# A Nanobody on the N-Terminal Face of TsaE

## The target surface

The surface considered here lies on TsaE, the tRNA threonylcarbamoyladenosine biosynthesis protein, from a member of the Schleiferiaceae. TsaE is a bacterial protein that helps install a modified adenosine in certain tRNAs. The chain shown may be one domain of the full protein.

Target sequence: MDGMIQIYSPEEYEKVAEILLTTYKHIKLWLFDGPMGAGKTTFIRALMQKAGVKDVVSSPTFALVNEYERADGEPVYHLDCYRLSGIDEAIQAGIDEIVTSGKWCLIEWPKIIEPLLWGTALLITFEKIDNHRSVLTELKTYE

The patch combined three kinds of structure. One helix supplied E12, K15, V16, I19 and L20, with T22, T23 and Y24 towards its end. Strand residues I5, Q6 and T137 lay alongside, and the loop residues D2, G3, M4 and Y8 completed the site. It was therefore a mixed surface: greasy in places, polar in others, with acidic groups at D2 and E12 and a basic one at K15.

The binder was a nanobody, a single antibody domain that usually meets its target through three loops, CDR1, CDR2 and CDR3. Its residues are numbered sequentially along the chain.

Starting binder sequence: QVQLQESGGGLVQPGGSLRLSCAASGTDFELLALGWYRQAPGKERELVASITFSGNTEYAESVEGRFTISRDNVKNTLYLQMNSLKPEDTAMYYCRDFIPGSWGQGTQVTVSS

Structure prediction before any mutation:
């Protein structure tokens, strides 16, 4: 996987979060792919903390959709699609409206909901290598 | 927007040494994760060496022990020290940041007797 960034420490994790926020602040759809335990959720929390996101506003029982509030009052959505069985379940949960809202969406396990996506997204792919992590970033366009 | 400019390539005899430089502008250099790639004629670009924000390095097996990647955050410059050069090191060498993934224009290294 050409262009993967190696991350050996929490400090490096925070630096990657900082440059992603600076570089891609105009991208609203952020997709997080990679195996279980690769650090996706931990990185998402670091991103939100660096972006000044407040405590969770609502936290559904199964953590499919968590809503947070930015300092300016705008919502941020964290979606964990791991347990979704299909597109119909996602639509019933309102995910189609969330991902088209123009608000910042941080989406783990995005493959099953990709048919609902439109426009430019930032794809962040994680791999676990020995005792550290590798991260690849790329822009994807959905039609 | 990140801009990267390589320099230091040239013609050198086998066993010789060169030092490549990559000047970066358009962003805060200490936030860049950086690497050197090379592309020989008829080959795909390959990663030669990379360096993290904190200075951790990785090397391709073909250059391990001969090449050293380093960064100078005061001068905003990435370096590749190439020692014990071999004809198979002949390639266009490129500097890259990994976020957003910008490329330099390249500098030619030719190892030939």
């Amino acid at each position: 996987m050409d262009g993967m960034i190696q991350i050996y420490s929490p400090e490096e994790y925070e630096k990657v979060a900082e440059i992603l926020l600076t570089t891609y602040k105009h991208i609203k759809l952020w997709l997080f792919d990679g195996p279980m335990g690769a650090g996706k959720t931990t990185f998402i929390r670091a991103l939100m903390q660096k972006a000044g996101v407040k405590d969770v506003v609502s936290s559904p029982t199964f953590a499919l959709v968590n809503e947070y509030e930015r300092a300016d009052g705008e919502p941020v959505y964290h979606l964990d699609c791991y347990r979704l069985s299909g597109i119909d379940e996602a639509i019933q949960a309102g995910i189609d409206e969330i991902v088209t809202s123009g608000k910042w969406c941080l989406i783990e396990w995005p493959k099953i909901i990709e048919p609902l996506l439109w426009g430019t997204a930032l794809l962040i792919t994680f791999e676990k290598i020995d005792n550290h992590r590798s991260v690849l970033t790329e822009l994807k366009t959905y039609e | 927007q990140v801009q990267l400019q390589e320099s230091g390539g040239g013609l050198v005899q086998p066993g010789g040494s060169l030092r490549l430089s990559c000047a970066a502008s358009g962003t805060d250099f200490e936030l860049l994760a950086l690497g050197w790639y090379r592309q020989a004629p008829g080959k795909e670009r390959e990663l030669v060496a990379s360096i993290t924000f904190s200075g951790n390095t990785e090397y391709a097996e073909s250059v391990e022990g001969r090449f050293t990647i380093s960064r100078d955050n005061v001068k905003n410059t990435l370096y590749l020290q190439m020692n014990s050069l071999k004809p198979e090191d002949t390639a266009m060498y490129y500097c890259r940041d990994f976020i957003p993934g910008s490329w330099g224009q390249g500098t030619q290294v030719t190892v030939s007797s």

All structures and outcomes described here were computed, not measured, and experiments might disagree with them. For the starting design, the model did not settle on a reliable placement against TsaE, so its contacts could not be read residue by residue.

## The CDR2 and CDR3 loops

The first mutant combined three substitutions: T52D and E58V in CDR2, and P100F in CDR3. T52 was a small polar residue, E58 an acidic one and P100 a rigid one, but none had a dependable contact in the model. Binding to the target under this trio was predicted to be impaired, and the working design stayed as it was. The new residues had no reliable placement either. The set added a negative charge at 52, removed one at 58 and introduced an aromatic ring at 100, and nothing in the model separated their effects.

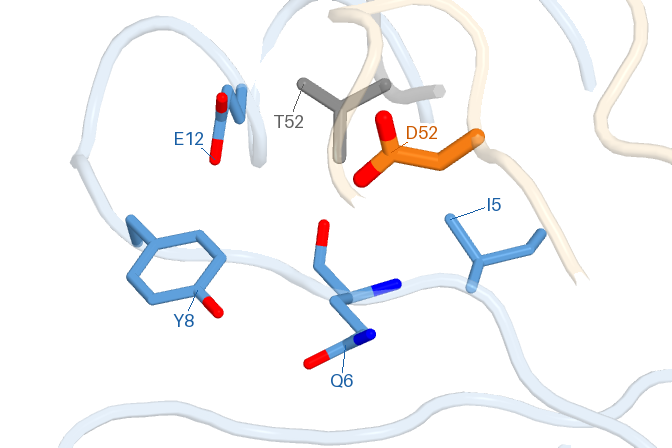
Close-up of T52D, with the old side chain in gray, the new one in orange and target residues I5, Q6, Y8 and E12 in blue. Dashes in these pictures mark polar contacts in a single prediction; some don't hold up in repeat predictions, and the text doesn't count them.

The next mutant carried I99L, a single substitution in CDR3. I99 was a greasy residue near the tip of the loop, again without a contact that could be trusted. The takeaway for I99L was a predicted loss of binding, and I99 was retained. Leucine is as greasy as isoleucine but branches differently, so shape may have mattered more than polarity. With L99 also lacking a reliable placement, this remained a guess.

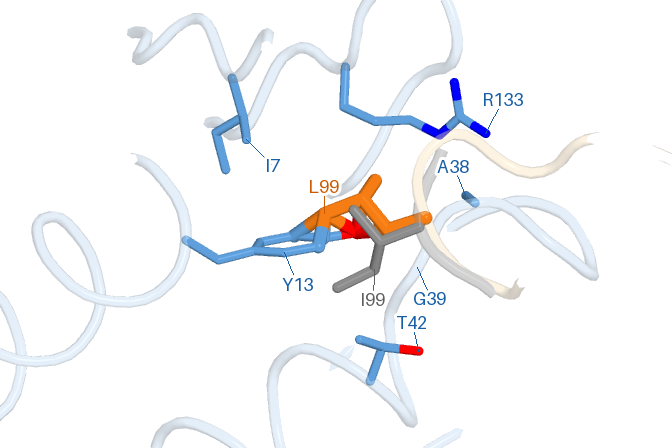
Close-up of I99L, the old binder laid onto the new pose, with target residues I7, Y13, A38, G39, T42 and R133.

P100T followed, one position along in CDR3. It exchanged a rigid, nonpolar residue for a small polar one, and the contacts of P100 were still undefined. In terms of binding the target, P100T presumably left the binder inferior to the working design, which was not changed. T100 had no settled contacts, so the model offered no structural explanation.

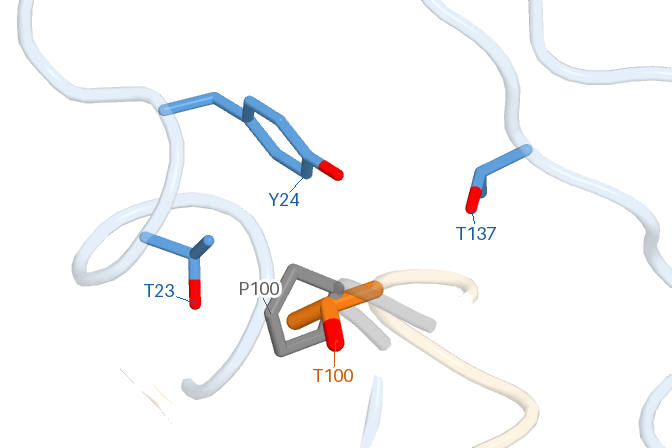
Close-up of P100T, with target residues T23, Y24 and T137.

Another mutant altered CDR2 at three places: S54L, N56D and E58F. Two polar residues and one acidic residue, none with a well-defined partner, gave way to a greasy, an acidic and an aromatic one. Taken together, the three were predicted to hurt binding, and the working design was kept. No new contact could be read with confidence. The set changed both charge and greasiness along the loop, so the blame could not be assigned to one member.

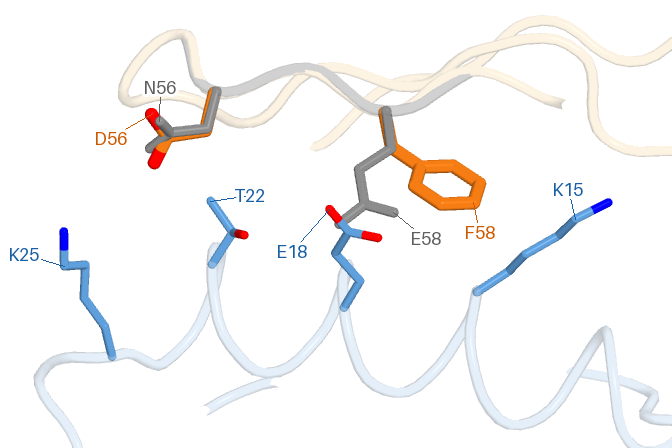
Close-up of E58F and N56D, the old binder laid onto the new pose, with target residues K15, E18, T22 and K25.

P100A returned to CDR3, replacing proline with a small, more flexible residue. As before, P100 had no reliable contact to lose. Binding under P100A was predicted to be impaired, and P100 stayed in place. A100 was no better defined. Losing proline's rigidity may have made the loop less ordered, though the contacts could neither support nor exclude this.

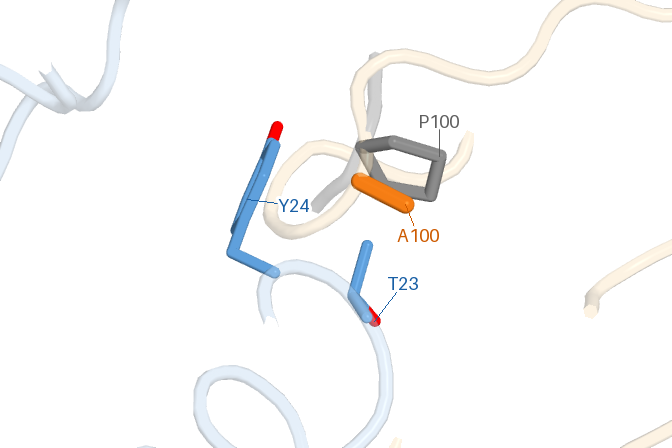
Close-up of P100A, with target residues T23 and Y24.

## The polar edge of CDR2

T52N exchanged one small polar residue of CDR2 for another, this time with an amide group. T52 had shown no dependable contact. The takeaway for T52N was improved predicted binding, and N52 was carried forward. The model now placed the residue with confidence: its side chain hydrogen-bonded to E12 and to the backbone of Q6. An uncharged amide probably suited this spot because it could form hydrogen bonds without setting a second negative charge beside E12.

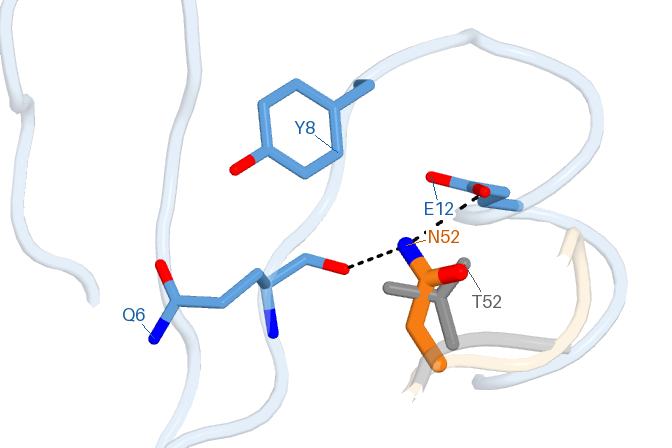
Close-up of T52N, with target residues Q6, Y8 and E12.

The mutant E58P acted on the same loop. In the updated working design, E58 lay against Q6 and hydrogen-bonded to Y8. In terms of binding the target, E58P presumably made the binder far inferior to the working design, so E58 was kept. P58 had no trustworthy placement. Proline's side chain cannot form a hydrogen bond, so the loss of the link to Y8 was a likely part of the problem.

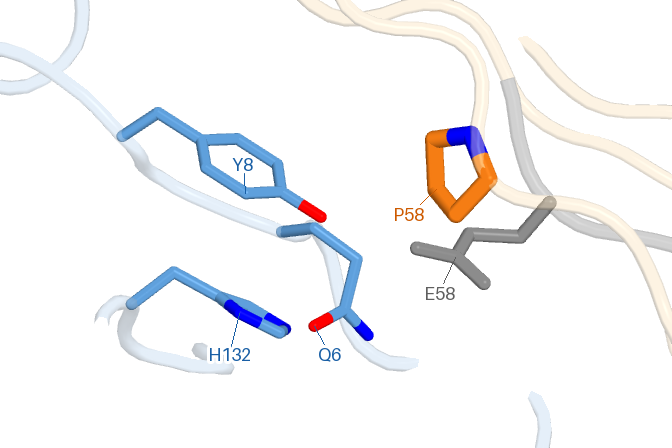
Close-up of E58P, with target residues Q6, Y8 and H132.

## The base of CDR3 and its neighbors

R96 sat at the start of CDR3, where it made only light contact with D2 and G3. R96G removed its entire side chain. The model predicted that this would hurt binding badly, and R96 was retained. G96 could not be placed with confidence. The lost positive charge may have favored the acidic D2, although such slight contact did not fully account for so large a drop.

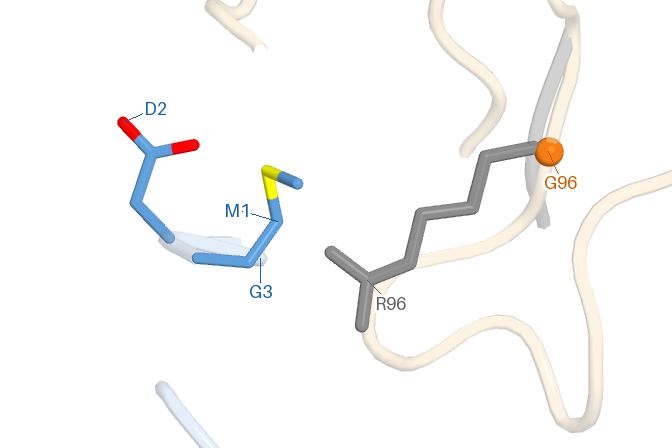
Close-up of R96G, the variant laid onto the earlier design's pose, with target residues M1, D2 and G3.

One mutant then touched all three loops at once, with L31G in CDR1, F53W in CDR2 and R96K in CDR3. L31 rested against I19, F53 covered I5, K15, V16 and I19, and R96 grazed D2 and G3. Binding under this combination was predicted to be severely impaired, and all three original residues remained. None of the replacements had a dependable position. Removing the greasy side chain at 31 plausibly cost contact with I19, but the mutant could not show whether the larger ring at 53 or the lysine at 96 also did harm.

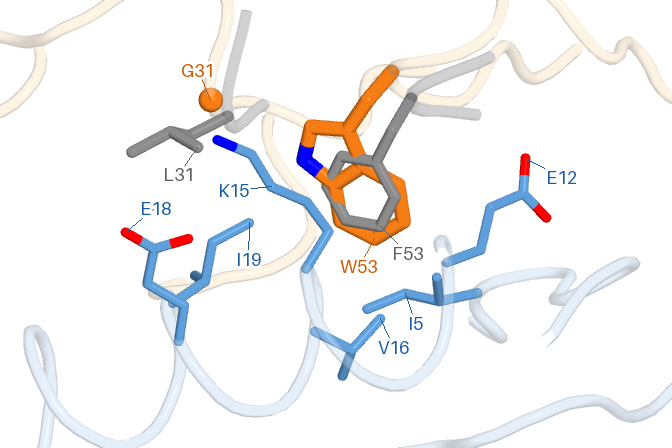
Close-up of F53W and L31G, with target residues I5, E12, K15, V16, E18 and I19.

R96I tested the same CDR3 position on its own, putting a greasy side chain where the charged R96 had brushed D2 and G3. The takeaway was a large predicted loss of binding, and arginine was kept again. I96 had no reliable placement. Like glycine, isoleucine lacks a positive charge to set against D2, which made charge a reasonable, though unproven, explanation for both results.

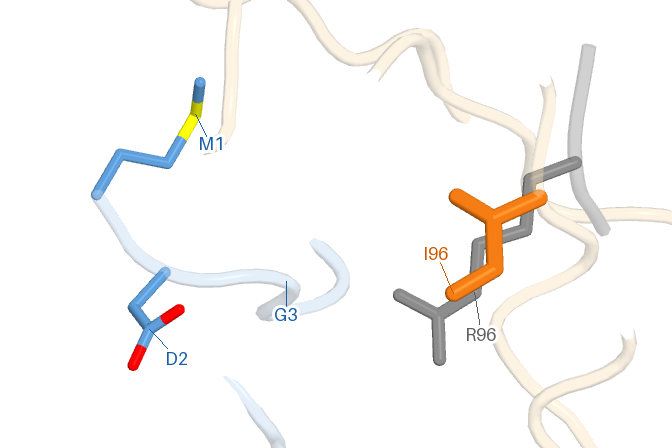
Close-up of R96I, with target residues M1, D2 and G3.

## The tip of CDR3

I99V shortened a greasy CDR3 side chain by one carbon. I99 had nestled among I5, I19, L20 and T23. In terms of binding the target, I99V presumably made the binder far superior to the working design, and V99 was carried forward. The new residue kept its contacts with I5, I19 and L20, and exchanged T23 for T137. Elsewhere, L31 gained contact with E18, while F53 gained E12 and gave up I19. Valine's smaller size may have fitted the pocket better, but such a modest reshuffling did not explain the size of the gain.

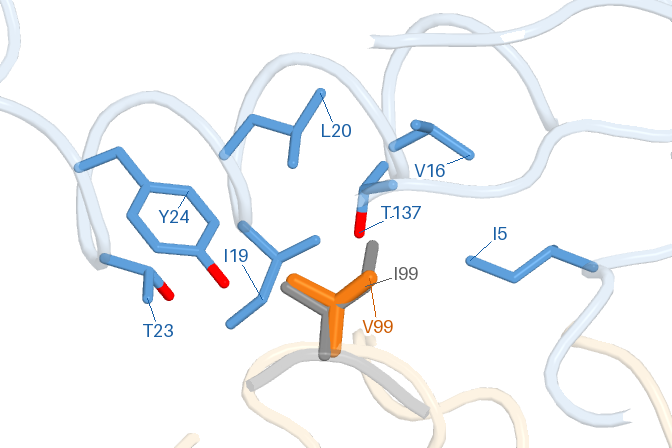
Close-up of I99V, with target residues I5, V16, I19, L20, T23, Y24 and T137.

## Three loops together

The next mutant joined A33I in CDR1, N56R in CDR2 and P100T in CDR3. A33 touched I5, N56 lay against Y8, and P100 made faint contact with T23 and Y24. This combination was predicted to help binding, and all three substitutions entered the working design. I33 still rested on I5, and T100 made the same faint contacts as proline. R56 changed most: it stayed against Y8, formed a salt bridge with E12 and hydrogen-bonded to the backbone of Q6.

Other contacts shifted too. L31 exchanged E18 for T22, F53 regained I19 but left I5, V99 reached T23, and N52 lost its bond to the Q6 backbone while keeping the one to E12. The opposite charges of R56 and E12 offered the clearest likely reason for the gain. Even so, the three substitutions arrived together, and P100T alone had been predicted to weaken the starting design.

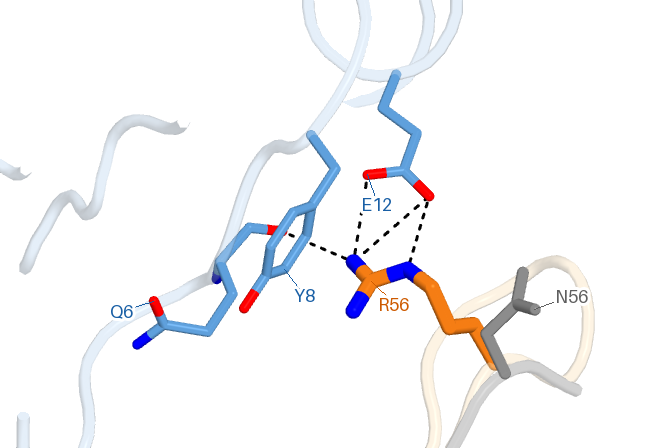
Close-up of N56R, the old binder laid onto the new pose, with target residues Q6, Y8 and E12.

A further mutant rewrote the polar side of CDR2 with N52R, R56L and E58S. N52 hydrogen-bonded to E12. R56 held E12, Y8 and the Q6 backbone, and E58 hydrogen-bonded to Y8. Binding under these substitutions was predicted to be severely impaired, and the working design was left intact. None of the new residues could be placed reliably. Leucine at 56 could not replace arginine's charge, a probable cost, but the mutant did not reveal how much each change contributed.

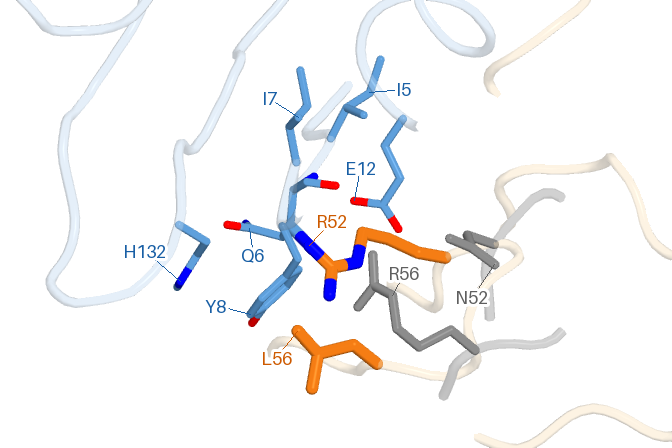
Close-up of N52R and R56L, with target residues I5, Q6, I7, Y8, E12 and H132.

Another mutant paired E58S in CDR2 with V99Y and T100V in CDR3. E58 again supplied the bond to Y8. V99 rested on I19 and T23 while its backbone hydrogen-bonded to Y24 and T137, and T100 lightly met T23 and Y24. The takeaway for the set was a large predicted loss of binding, and none of it was adopted. The replacements had no dependable placement. Tyrosine is much bulkier than valine and may have crowded the site at 99, but the simultaneous loss of E58 prevented a firm conclusion.

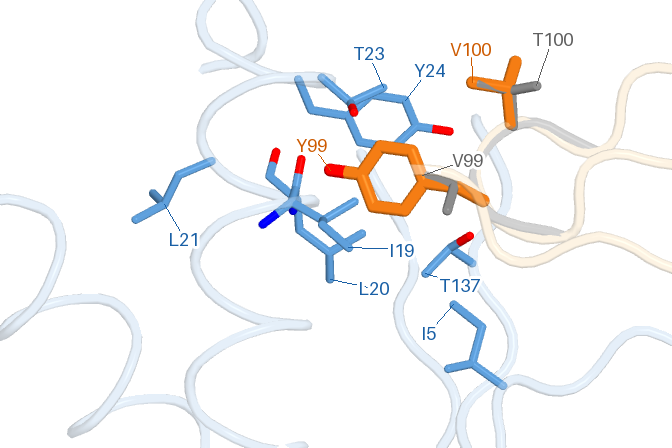
Close-up of V99Y and T100V, the variant laid onto the earlier design's pose, with target residues I5, I19, L20, L21, T23, Y24 and T137.

## Fine contacts in CDR2 and CDR1

E58K reversed the charge at a CDR2 residue that had hydrogen-bonded to Y8. In terms of binding the target, E58K presumably made the binder inferior to the working design, and glutamate stayed. K58 found no lasting partner on TsaE. R56 also lost its bond to the Q6 backbone, although I33 gained contact with I19 and S54 a hydrogen bond to E12. The reversed charge probably suited this spot poorly, and the new contacts did not make up for it in the prediction.

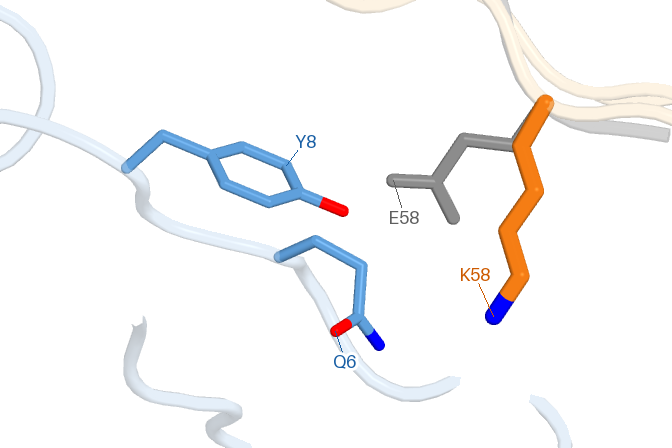
Close-up of E58K, with target residues Q6 and Y8.

I33F enlarged a greasy CDR1 residue that had rested on I5. The substitution was predicted to hurt binding badly, and I33 was kept. F33 still met I5 and added Q6, while S54 gained a hydrogen bond to E12 and R56 lost its bond to the Q6 backbone. The bulkier ring may have disturbed its surroundings, but these contacts alone did not explain so large a loss.

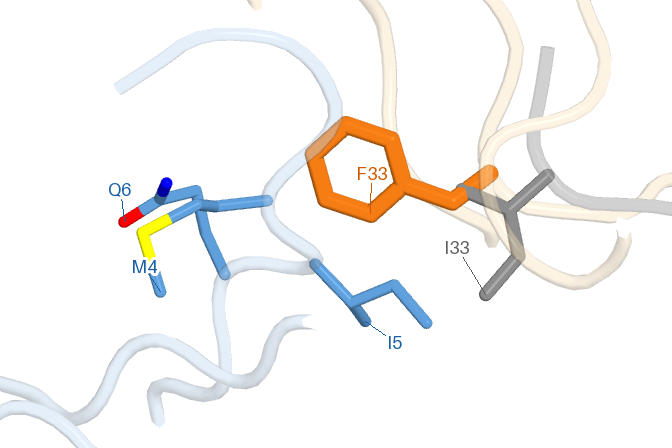
Close-up of I33F, with target residues M4, I5 and Q6.

## The complete interface

The best design overall was the one that joined T52N and I99V with A33I, N56R and P100T. It was predicted to bind far better than the starting design, and its modelled placement was confident.

Final binder sequence: QVQLQESGGGLVQPGGSLRLSCAASGTDFELLILGWYRQAPGKERELVASINFSGRTEYAESVEGRFTISRDNVKNTLYLQMNSLKPEDTAMYYCRDFVTGSWGQGTQVTVSS

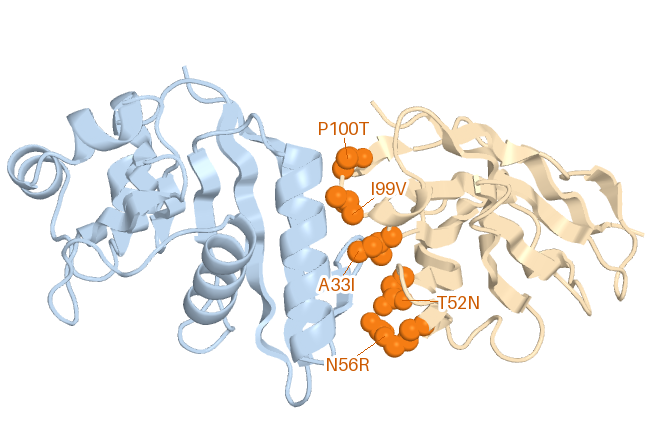
The whole final complex, with the target in pale blue, the binder in pale orange and the side chains that differ from the start as orange spheres.

## What this face of TsaE asks of a binder

The predictions favored a greasy center with a polar edge. At the center, L31 and F53 covered the helix around I19, I33 met I5, and V99 filled the space beside I19 and T23. Position 99 called for a compact greasy side chain: valine was preferred to isoleucine, and leucine had fared worse than isoleucine in the starting design. Position 33 tolerated isoleucine but not the larger phenylalanine, though the gain from alanine to isoleucine was never isolated. Glycine at 31 and tryptophan at 53 appeared only in a losing combination, so they called for caution rather than a rule.

Along the edge, the predictions favored an uncharged amide at 52, where N52 reached E12, and a long, positively charged side chain at 56, where R56 met E12, Y8 and the Q6 backbone. The case for R56 rested on its contacts, since its substitution came with two others. Glutamate at 58 was best left alone. Proline and lysine each weakened predicted binding on their own, and valine, phenylalanine and serine appeared only in losing combinations.

Arginine at 96 also deserved protection, since glycine and isoleucine were each strongly disfavored despite its light contact with D2 and G3. Position 100 remained unresolved: threonine lost alone in the starting design but was part of a later winning set. Y37, which hydrogen-bonded to D2 and the G3 backbone, and F98, which lay against G3, were never varied, so their importance could only be inferred from their contacts.

For this surface, then, the predictions favor compact greasy residues facing I5 and I19, and polar or positively charged ones facing E12. They advise against extra bulk at 33, a reversed charge at 58 and the loss of arginine at 96.